Variants of an antibody Fv against the molybdopterin synthase sulfur carrier subunit

The target is the bacterial molybdopterin synthase sulfur carrier subunit: MKILYFAWLRSKIGVPTETVDLPAEVATVGDLVEWLKTRSPRHAEALANSKVVKVAVNQEHVPYDHPIAATDEVALFPPVTGG

The starting binder is an antibody Fv: VH: EVQLVESGGGLVQPGGSLRLSCAASGFTLTDYDMNWVRQAPGKGLEWVGEIISPSNDDTTHYAESVKGRFTISRDDSKNSLYLQMNSLKTEDTAVYYCARENDYDDDDGDYEYGLDPWGQGTTVTVSS VL: DIVMTQTPLSLSVTPGQPASISCKSSQSFLLKIMLMYFNWVLQKPGQSPQRLIYEVSNRASGVPDRFSGSGSGTDFTLKISRVEAEDVGVYYCMQSISYPTFGQGTKLEIK

Co-folded model of the target and the binder:
Amino acid sequence: MKILYFAWLRSKIGVPTETVDLPAEVATVGDLVEWLKTRSPRHAEALANSKVVKVAVNQEHVPYDHPIAATDEVALFPPVTGG
Amino acid sequence: EVQLVESGGGLVQPGGSLRLSCAASGFTLTDYDMNWVRQAPGKGLEWVGEIISPSNDDTTHYAESVKGRFTISRDDSKNSLYLQMNSLKTEDTAVYYCARENDYDDDDGDYEYGLDPWGQGTTVTVSS
Amino acid sequence: DIVMTQTPLSLSVTPGQPASISCKSSQSFLLKIMLMYFNWVLQKPGQSPQRLIYEVSNRASGVPDRFSGSGSGTDFTLKISRVEAEDVGVYYCMQSISYPTFGQGTKLEIK
């Protein structure tokens, strides 16, 4: 699974992207976010408040109960204004 | 005034080593991600690598063309960025720029993501 | 790696005439947040690169309003409404969705 981080999430985590081997028990976006918090202190701090972390799967904005697969590309980003 | 000044370029033989320096003034270097970008003679811009802020673990990333040969570091007490270049090749001949990466969380309320400023560059020539 | 492809690579323009530079990305910028990571850079003759346009369409400080950027998805455009002698140089598009990559550059000359 490829993960992209944007804005202050990128700054706090310290990478623009990473490739991860998804554990079998991680089935949803919410499960993924909780699992990512365990990877490092930077991940834990950046992802601490899920209310300010939006997720896109294969460039489509999705809710936290959305299923994920090992071949997906997942983007994590803060809420953005319509402009 | 925010400024970046590169130094340490010169003529070196293939297989040699060289260390470039980038002195920052007008800002605290450790508050920003810092990048090296190079330009071969008559060619375009090529990203070389970065060092991440805050960098308590010295997290660095490199272009594939330089990975394993180049090392980015910094010295907080000198407000300076470094590029250690080992096993140099003729293809490494270029002007080397350091550049500051502005991030999303600028407290001034203007989020202008991108590389700004750029230094004036230092020339590395790798030739027999 | 994300490839940025510029056209044309060279442009010769009579002063006062418009100019247009295209940049095509191998990575789509479908999410609005991705547009934050698209920039234009100018390198004037004998000078260091300088930021020209950030977030697709926003002019950096000191950039005249004859410069405009636009685009979405994979296709981006830089336009100069009336080229002046001071606009000569090489223009690069740049992405930072992943590690930075640049277009090949477009050399702008005065005819």

In the starting complex, the light chain (LC) covers a largely hydrophobic patch formed by target F6, A56, F77 and V80. It also touches target Q59 and P16 and hydrogen bonds to R10 and the backbone of A7, while the heavy chain (HC) rests against A7 and V15. Binder residues carry the prefix HC or LC, and unprefixed residues belong to the target. Numbering is sequential along each chain and follows no antibody scheme. All structures and effects on binding are computed estimates, plausible but unmeasured. Each variant is made from and compared with the best design so far, called the reference.

LC L31F with LC Y99L is strongly disfavored by the calculation. In the reference, LC L31 in CDR-L1 lies against target A56 and Q59, and LC Y99 in CDR-L3 rests on P16. The variant cannot be placed reliably on the target. A phenyl ring may be too bulky for the leucine's site, but losing the ring beside P16 could also matter.

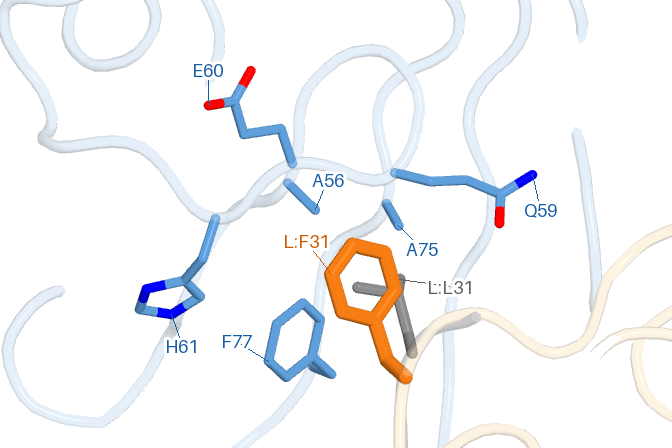
LC L31F, overlaid on the reference pose near target A56, Q59 and F77, with the old side chain gray, the new one orange and target residues blue. Each close-up shows one of several predicted models, with close polar atoms joined by dashes; the text goes by what most predictions agree on, which may be fewer bonds.

Combining HC T59L with LC M34V is predicted to be harmless but no better, so the reference stays. In CDR-H2, leucine settles against target G14, which threonine only grazed. In CDR-L1, the shorter valine keeps the methionine's contact with F6 but loses Q59. New hydrogen bonds from LC Q27 to E73 and from the LC S28 backbone to Q59 may offset packing lost at V15 and A56.

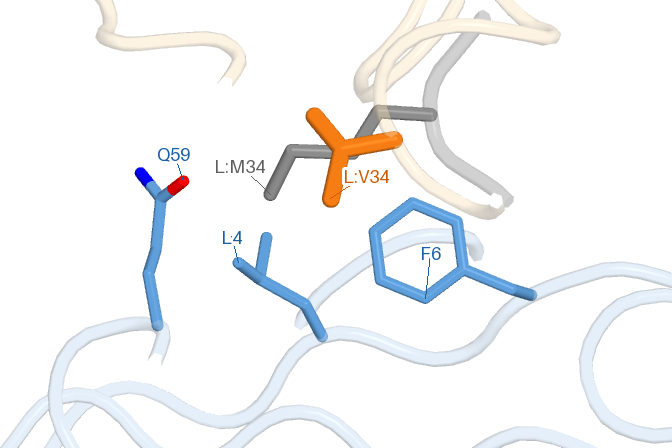
LC M34V beside target L4, F6 and Q59.

The pair HC N56V and LC S28R is expected to reduce affinity sharply. HC N56 in CDR-H2 only brushes target R42, as LC S28 in CDR-L1 does Q59, and the variant has no dependable binding pose. Such marginal contacts do not explain so large an effect.

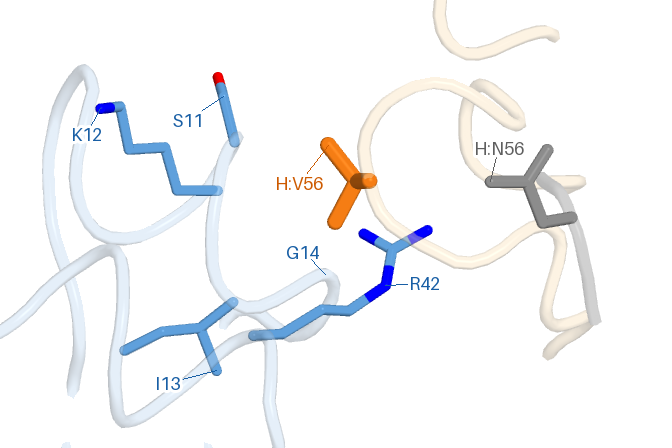
HC N56V, overlaid on the reference pose near target S11, K12 and R42.

With HC E50L and LC S96T, predicted affinity is about unchanged, and neither edit is kept. The HC edit, in CDR-H2, gives up a faint contact with target P16. In CDR-L3, threonine retains the serine's hydrogen bond to R10, which is reasonable for a bond made by the backbone. Elsewhere, contacts appear at L4 and Q59 and disappear at V15 and V80.

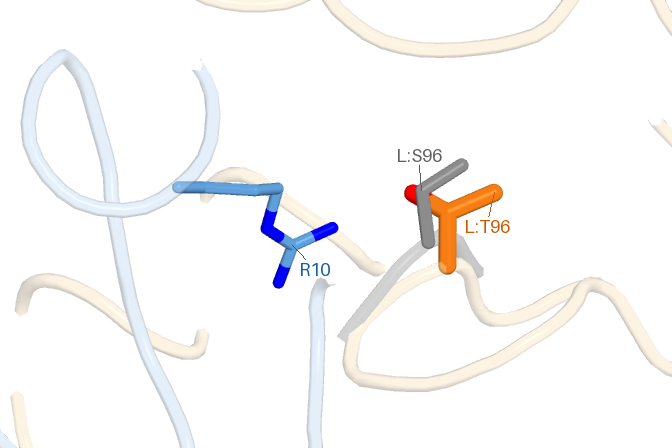
LC S96T beside target R10.

The calculation strongly disfavors LC L31Y together with LC Y99F. The original side chains meet target A56 and Q59, and P16, respectively, but the new arrangement is too uncertain to read. Since LC position 99 keeps its ring this time, suspicion falls on the aromatic residue at LC position 31, although neither edit is isolated.

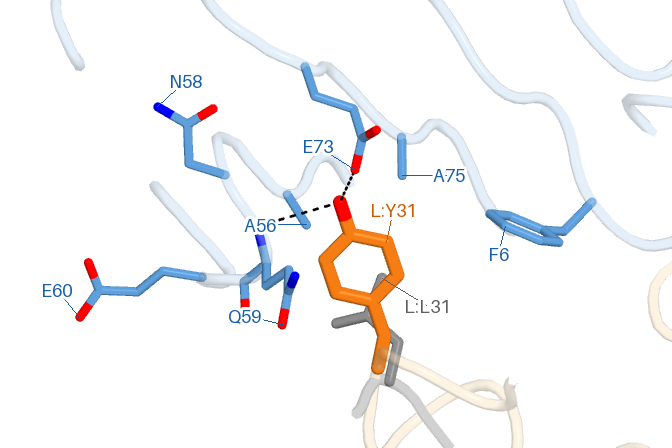
LC L31Y near target F6, A56, Q59 and A75.

HC D57K alone is predicted to be neutral and is not retained. The CDR-H2 aspartate lies at the edge of contact with target R42, and lysine finds no lasting partner. Tolerance of a charge reversal suggests that the aspartate gains little from the nearby arginine.

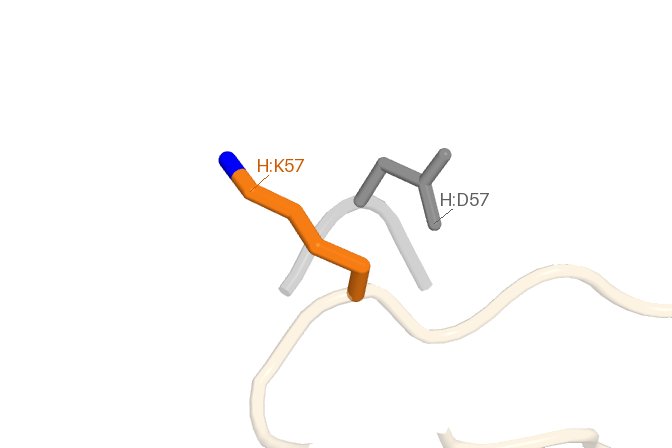
HC D57K, with the old binder overlaid on the new pose and no target residue close enough to draw.

HC Y104D with LC I33L is predicted to be very harmful. In the reference, HC Y104 in CDR-H3 covers target A7, and LC I33 in CDR-L1 sits among F6, F77 and V80. No trustworthy pose emerges for the variant. Placing a carboxylate against a nonpolar surface and reshaping a side chain in a hydrophobic cluster could each be costly.

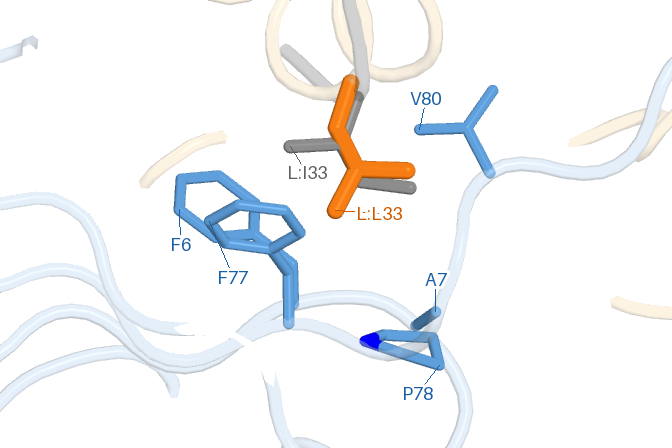
LC I33L near target F6, F77 and V80.

The calculation is indifferent to HC Y104F plus LC S28N, and the reference stands. Phenylalanine keeps the tyrosine's contact with target A7 and also reaches W8, suggesting that the hydroxyl is dispensable here. Asparagine, like the serine before it, only skims Q59.

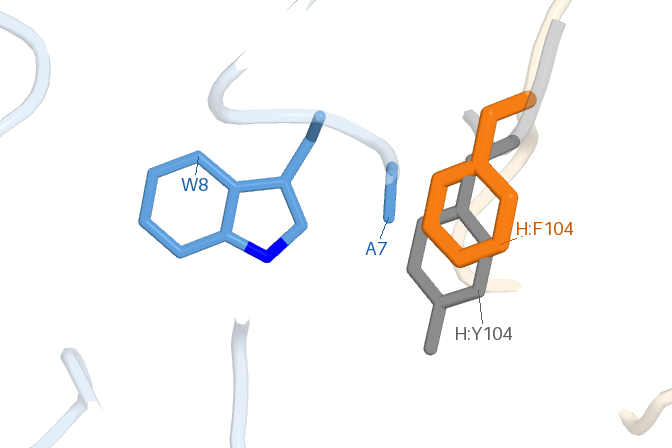
HC Y104F beside target A7 and W8.

HC P54Y with HC D57Y is expected to enhance affinity, and this variant becomes the reference. Both original CDR-H2 residues scarcely reach target R42. Now HC Y54 lies against the helical residues S11, K12 and E45 and hydrogen bonds to E45, while HC Y57 rests on R42. Aromatic rings suit the long side chains of lysine and arginine, offering them a broad surface. In addition, HC T59 hydrogen bonds to R42, HC I52 meets S11 and HC Y104 meets P78. Fuller engagement of the HC probably underlies the gain, though the share of each edit is unknown.

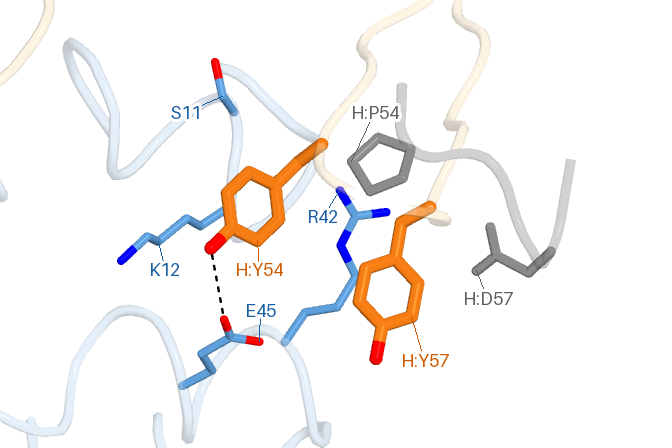
HC P54Y and HC D57Y with target S11, K12, R42 and E45.

The reversion HC Y57D, paired with LC Y37R, leaves expected affinity about the same and is not adopted. Aspartate largely withdraws from target R42. In CDR-L1, LC Y37 had touched F6 and R10 and hydrogen bonded to the A7 backbone, whereas arginine keeps only R10, a residue of like charge. CDR-H3 contacts shift as well: HC Y104 lets go of P78 and P79, HC Y111 meets A7, and the HC D108 backbone bonds to T81. The edits may both be neutral, or they may cancel.

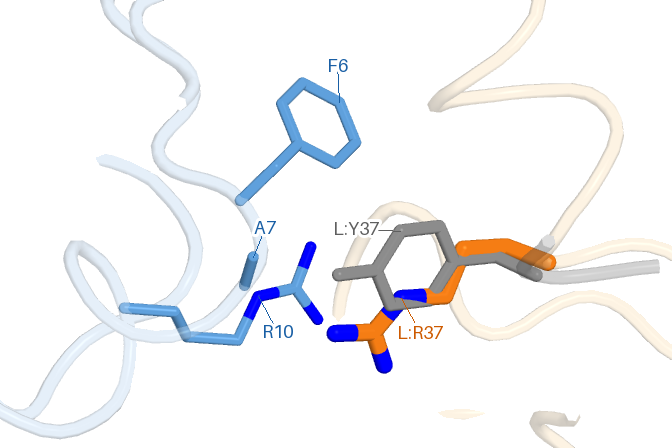
LC Y37R beside target F6, A7 and R10.

HC I52L with the reversion HC Y54P is favored by the calculation, and both are carried into the new reference. Leucine, in CDR-H2, sits more loosely against target S11 and G14 than isoleucine did, and proline gives up the tyrosine's contacts with S11, K12 and E45. HC Y104 also loses A7, P78 and P79. In exchange, HC N56 lies against S11 and hydrogen bonds to R42 through its backbone. The contacts alone do not explain the gain, though the loop may be better seated. Tyrosine at HC position 54 is evidently not required in this setting.

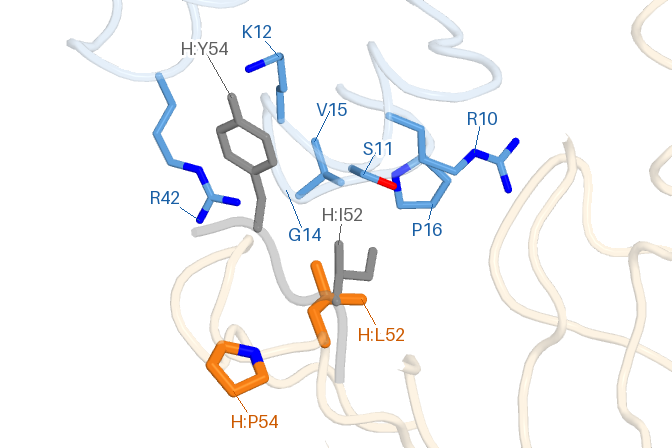
HC I52L and HC Y54P near target S11, K12, G14 and R42.

On its own, HC Y57W is predicted to be harmful. Tyrosine rests on target R42, whereas tryptophan holds no stable contact with the target. Aromatic character therefore seems insufficient, perhaps because the larger indole cannot take up the same position beside the arginine.

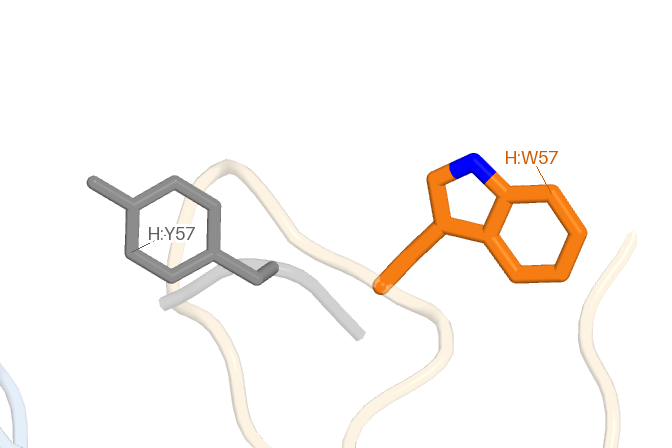
HC Y57W, with the old binder overlaid on the new pose and no target residue near enough to show.

LC Y37R, now made alone, is predicted to be helpful and joins the reference. Arginine again gives up the tyrosine's contact with target F6 and its bond to the A7 backbone, and lies against R10 despite their shared positive charge. The benefit probably arises elsewhere, since HC Y111 gains A7 and the backbones of HC D108 and LC S28 hydrogen bond to T81 and Q59, respectively. The same CDR-H3 contacts appeared when this edit accompanied HC Y57D. Loss of that tyrosine may have masked the benefit then, although the backgrounds differ.

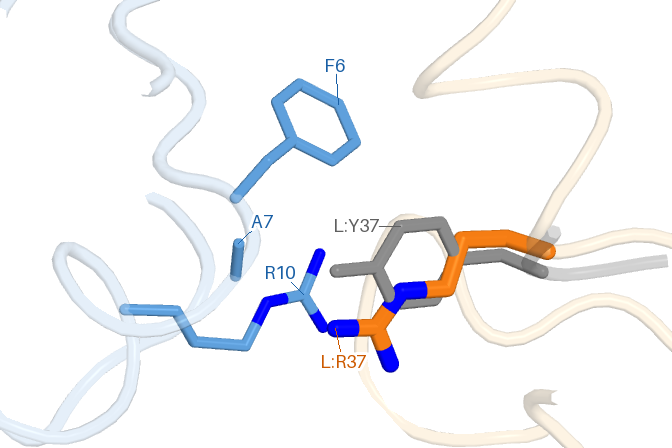
LC Y37R as a single edit, with target F6, A7 and R10.

Together, HC Y57E and LC Y99F are expected to reduce affinity. Glutamate stays against target R42 and adds a salt bridge, phenylalanine preserves the contact with P16, and LC Q27 gains a hydrogen bond to E73. However, the CDR-H3 contacts with T81 and A7 vanish. A surface salt bridge, which must compete with water, may be too little compensation, but the loss cannot be assigned to either edit.

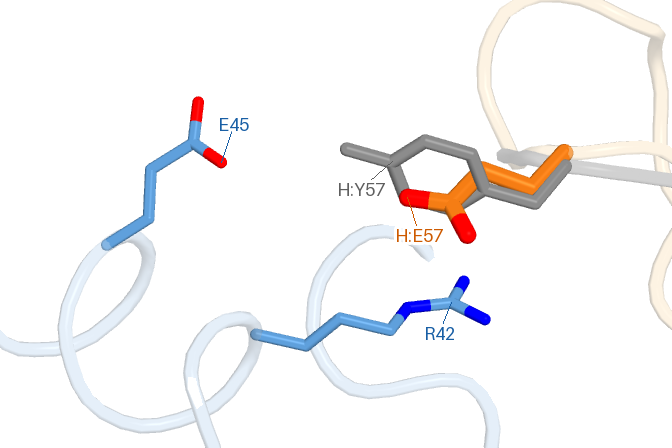
HC Y57E beside target R42 and E45.

The single edit LC I33L is disfavored by the calculation. Isoleucine touches target F6 and F77 in the current reference, and leucine keeps both while adding V80. Yet HC D108 loses T81 and HC Y111 loses A7. Moving a side-chain branch may alter how the whole Fv sits, so that an extra local contact comes at the expense of others.

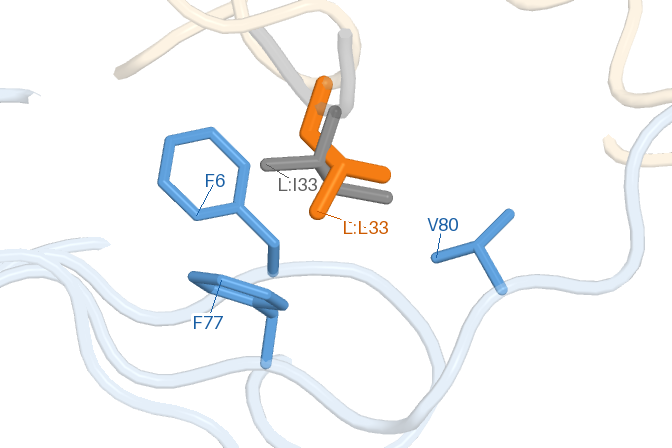
LC I33L among target F6, F77 and V80.

For LC L31P with LC I33Y, a large drop in affinity is predicted. The original aliphatic pair covers target A56, Q59, F6 and F77, and the variant cannot be positioned with confidence. Proline could distort the CDR-L1 backbone, while tyrosine could crowd the hydrophobic patch.

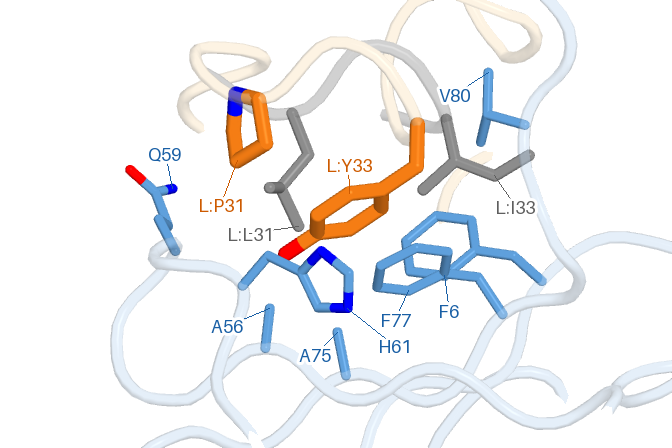
LC L31P and LC I33Y near target F6, A56, Q59 and F77.

LC L30T combined with LC S96D is predicted to be harmful. In CDR-L1, threonine keeps the backbone bond to target Q59 and trades the leucine's packing for another hydrogen bond. Aspartate keeps the serine's backbone bond to R10 but forms no salt bridge with it. LC R37 no longer packs against R10, and the CDR-H3 contacts with T81 and A7 are lost, which may outweigh the added polar contact.

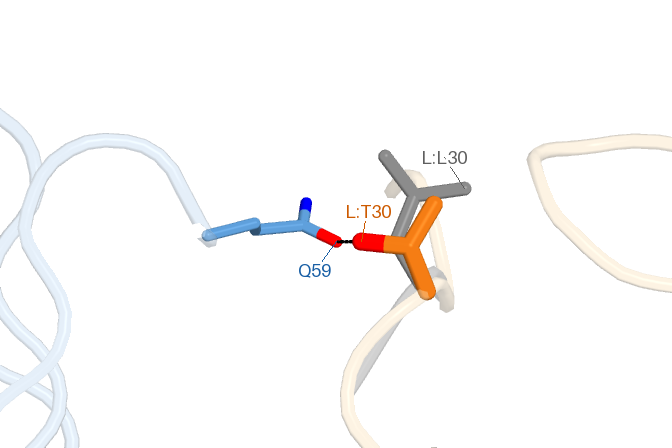
LC L30T beside target Q59.

LC S28I with LC L31N is expected to reduce affinity greatly. In the reference, the LC S28 backbone bonds to target Q59 and LC L31 lies against A56 and Q59, while the variant yields no reliable pose. Asparagine is close to leucine in size but polar, so lost hydrophobic packing is a plausible cause. The branched isoleucine may also disturb the loop.

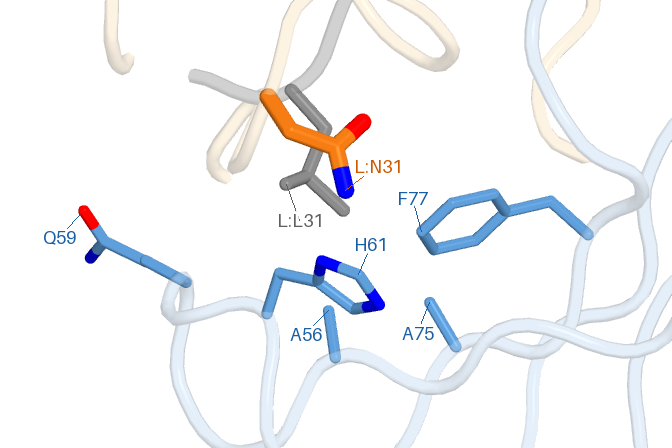
LC L31N near target A56, Q59, A75 and F77.

The best design overall carries HC I52L, HC D57Y and LC Y37R, with HC P54 as in the start. The calculation strongly favors it over the starting design, and its interface is predicted with moderate confidence.

Its sequence is: VH: EVQLVESGGGLVQPGGSLRLSCAASGFTLTDYDMNWVRQAPGKGLEWVGEILSPSNYDTTHYAESVKGRFTISRDDSKNSLYLQMNSLKTEDTAVYYCARENDYDDDDGDYEYGLDPWGQGTTVTVSS VL: DIVMTQTPLSLSVTPGQPASISCKSSQSFLLKIMLMRFNWVLQKPGQSPQRLIYEVSNRASGVPDRFSGSGSGTDFTLKISRVEAEDVGVYYCMQSISYPTFGQGTKLEIK

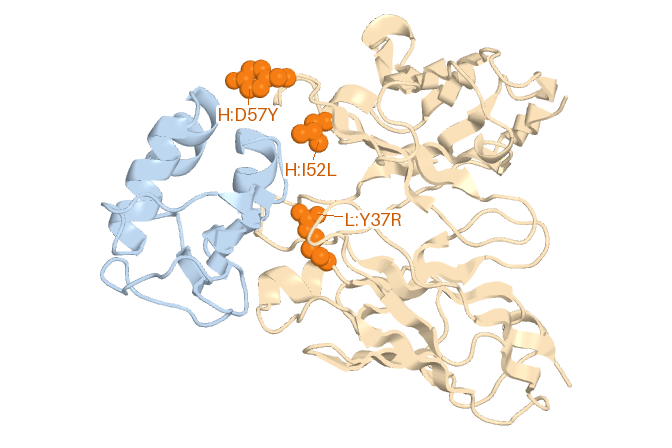
The whole final complex, with the target pale blue, the binder pale orange and the side chains that differ from the start as orange spheres.

The predictions favor a binder that covers target F6, F77, A56 and Q59 with nonpolar, nonaromatic side chains from CDR-L1, here LC L30, LC L31, LC I33 and LC M34. Isoleucine is preferred to leucine at LC position 33, whereas valine appears tolerable at LC position 34. Aromatic residues, proline and asparagine are best avoided at LC position 31, since every such variant is strongly disfavored, although each carries a second edit. CDR-L3 holds target R10 through the backbones of LC S96 and LC I97 and covers P16 with LC Y99, for which no replacement is favored. At LC position 37, arginine is preferred to tyrosine despite the nearby R10.

On the HC side, the predictions favor tyrosine at position 57 against target R42, supported by hydrogen bonds from HC N56 and HC T59 in a loop that contains HC L52 and HC P54. Tryptophan is disfavored in place of that tyrosine, and no variant introducing a charged residue there improves on its reference. The contacts of HC D108 with T81 and HC Y111 with A7 also appear worth preserving, because variants that lose them are disfavored even when they add a salt bridge, a hydrogen bond or extra packing at the edited site.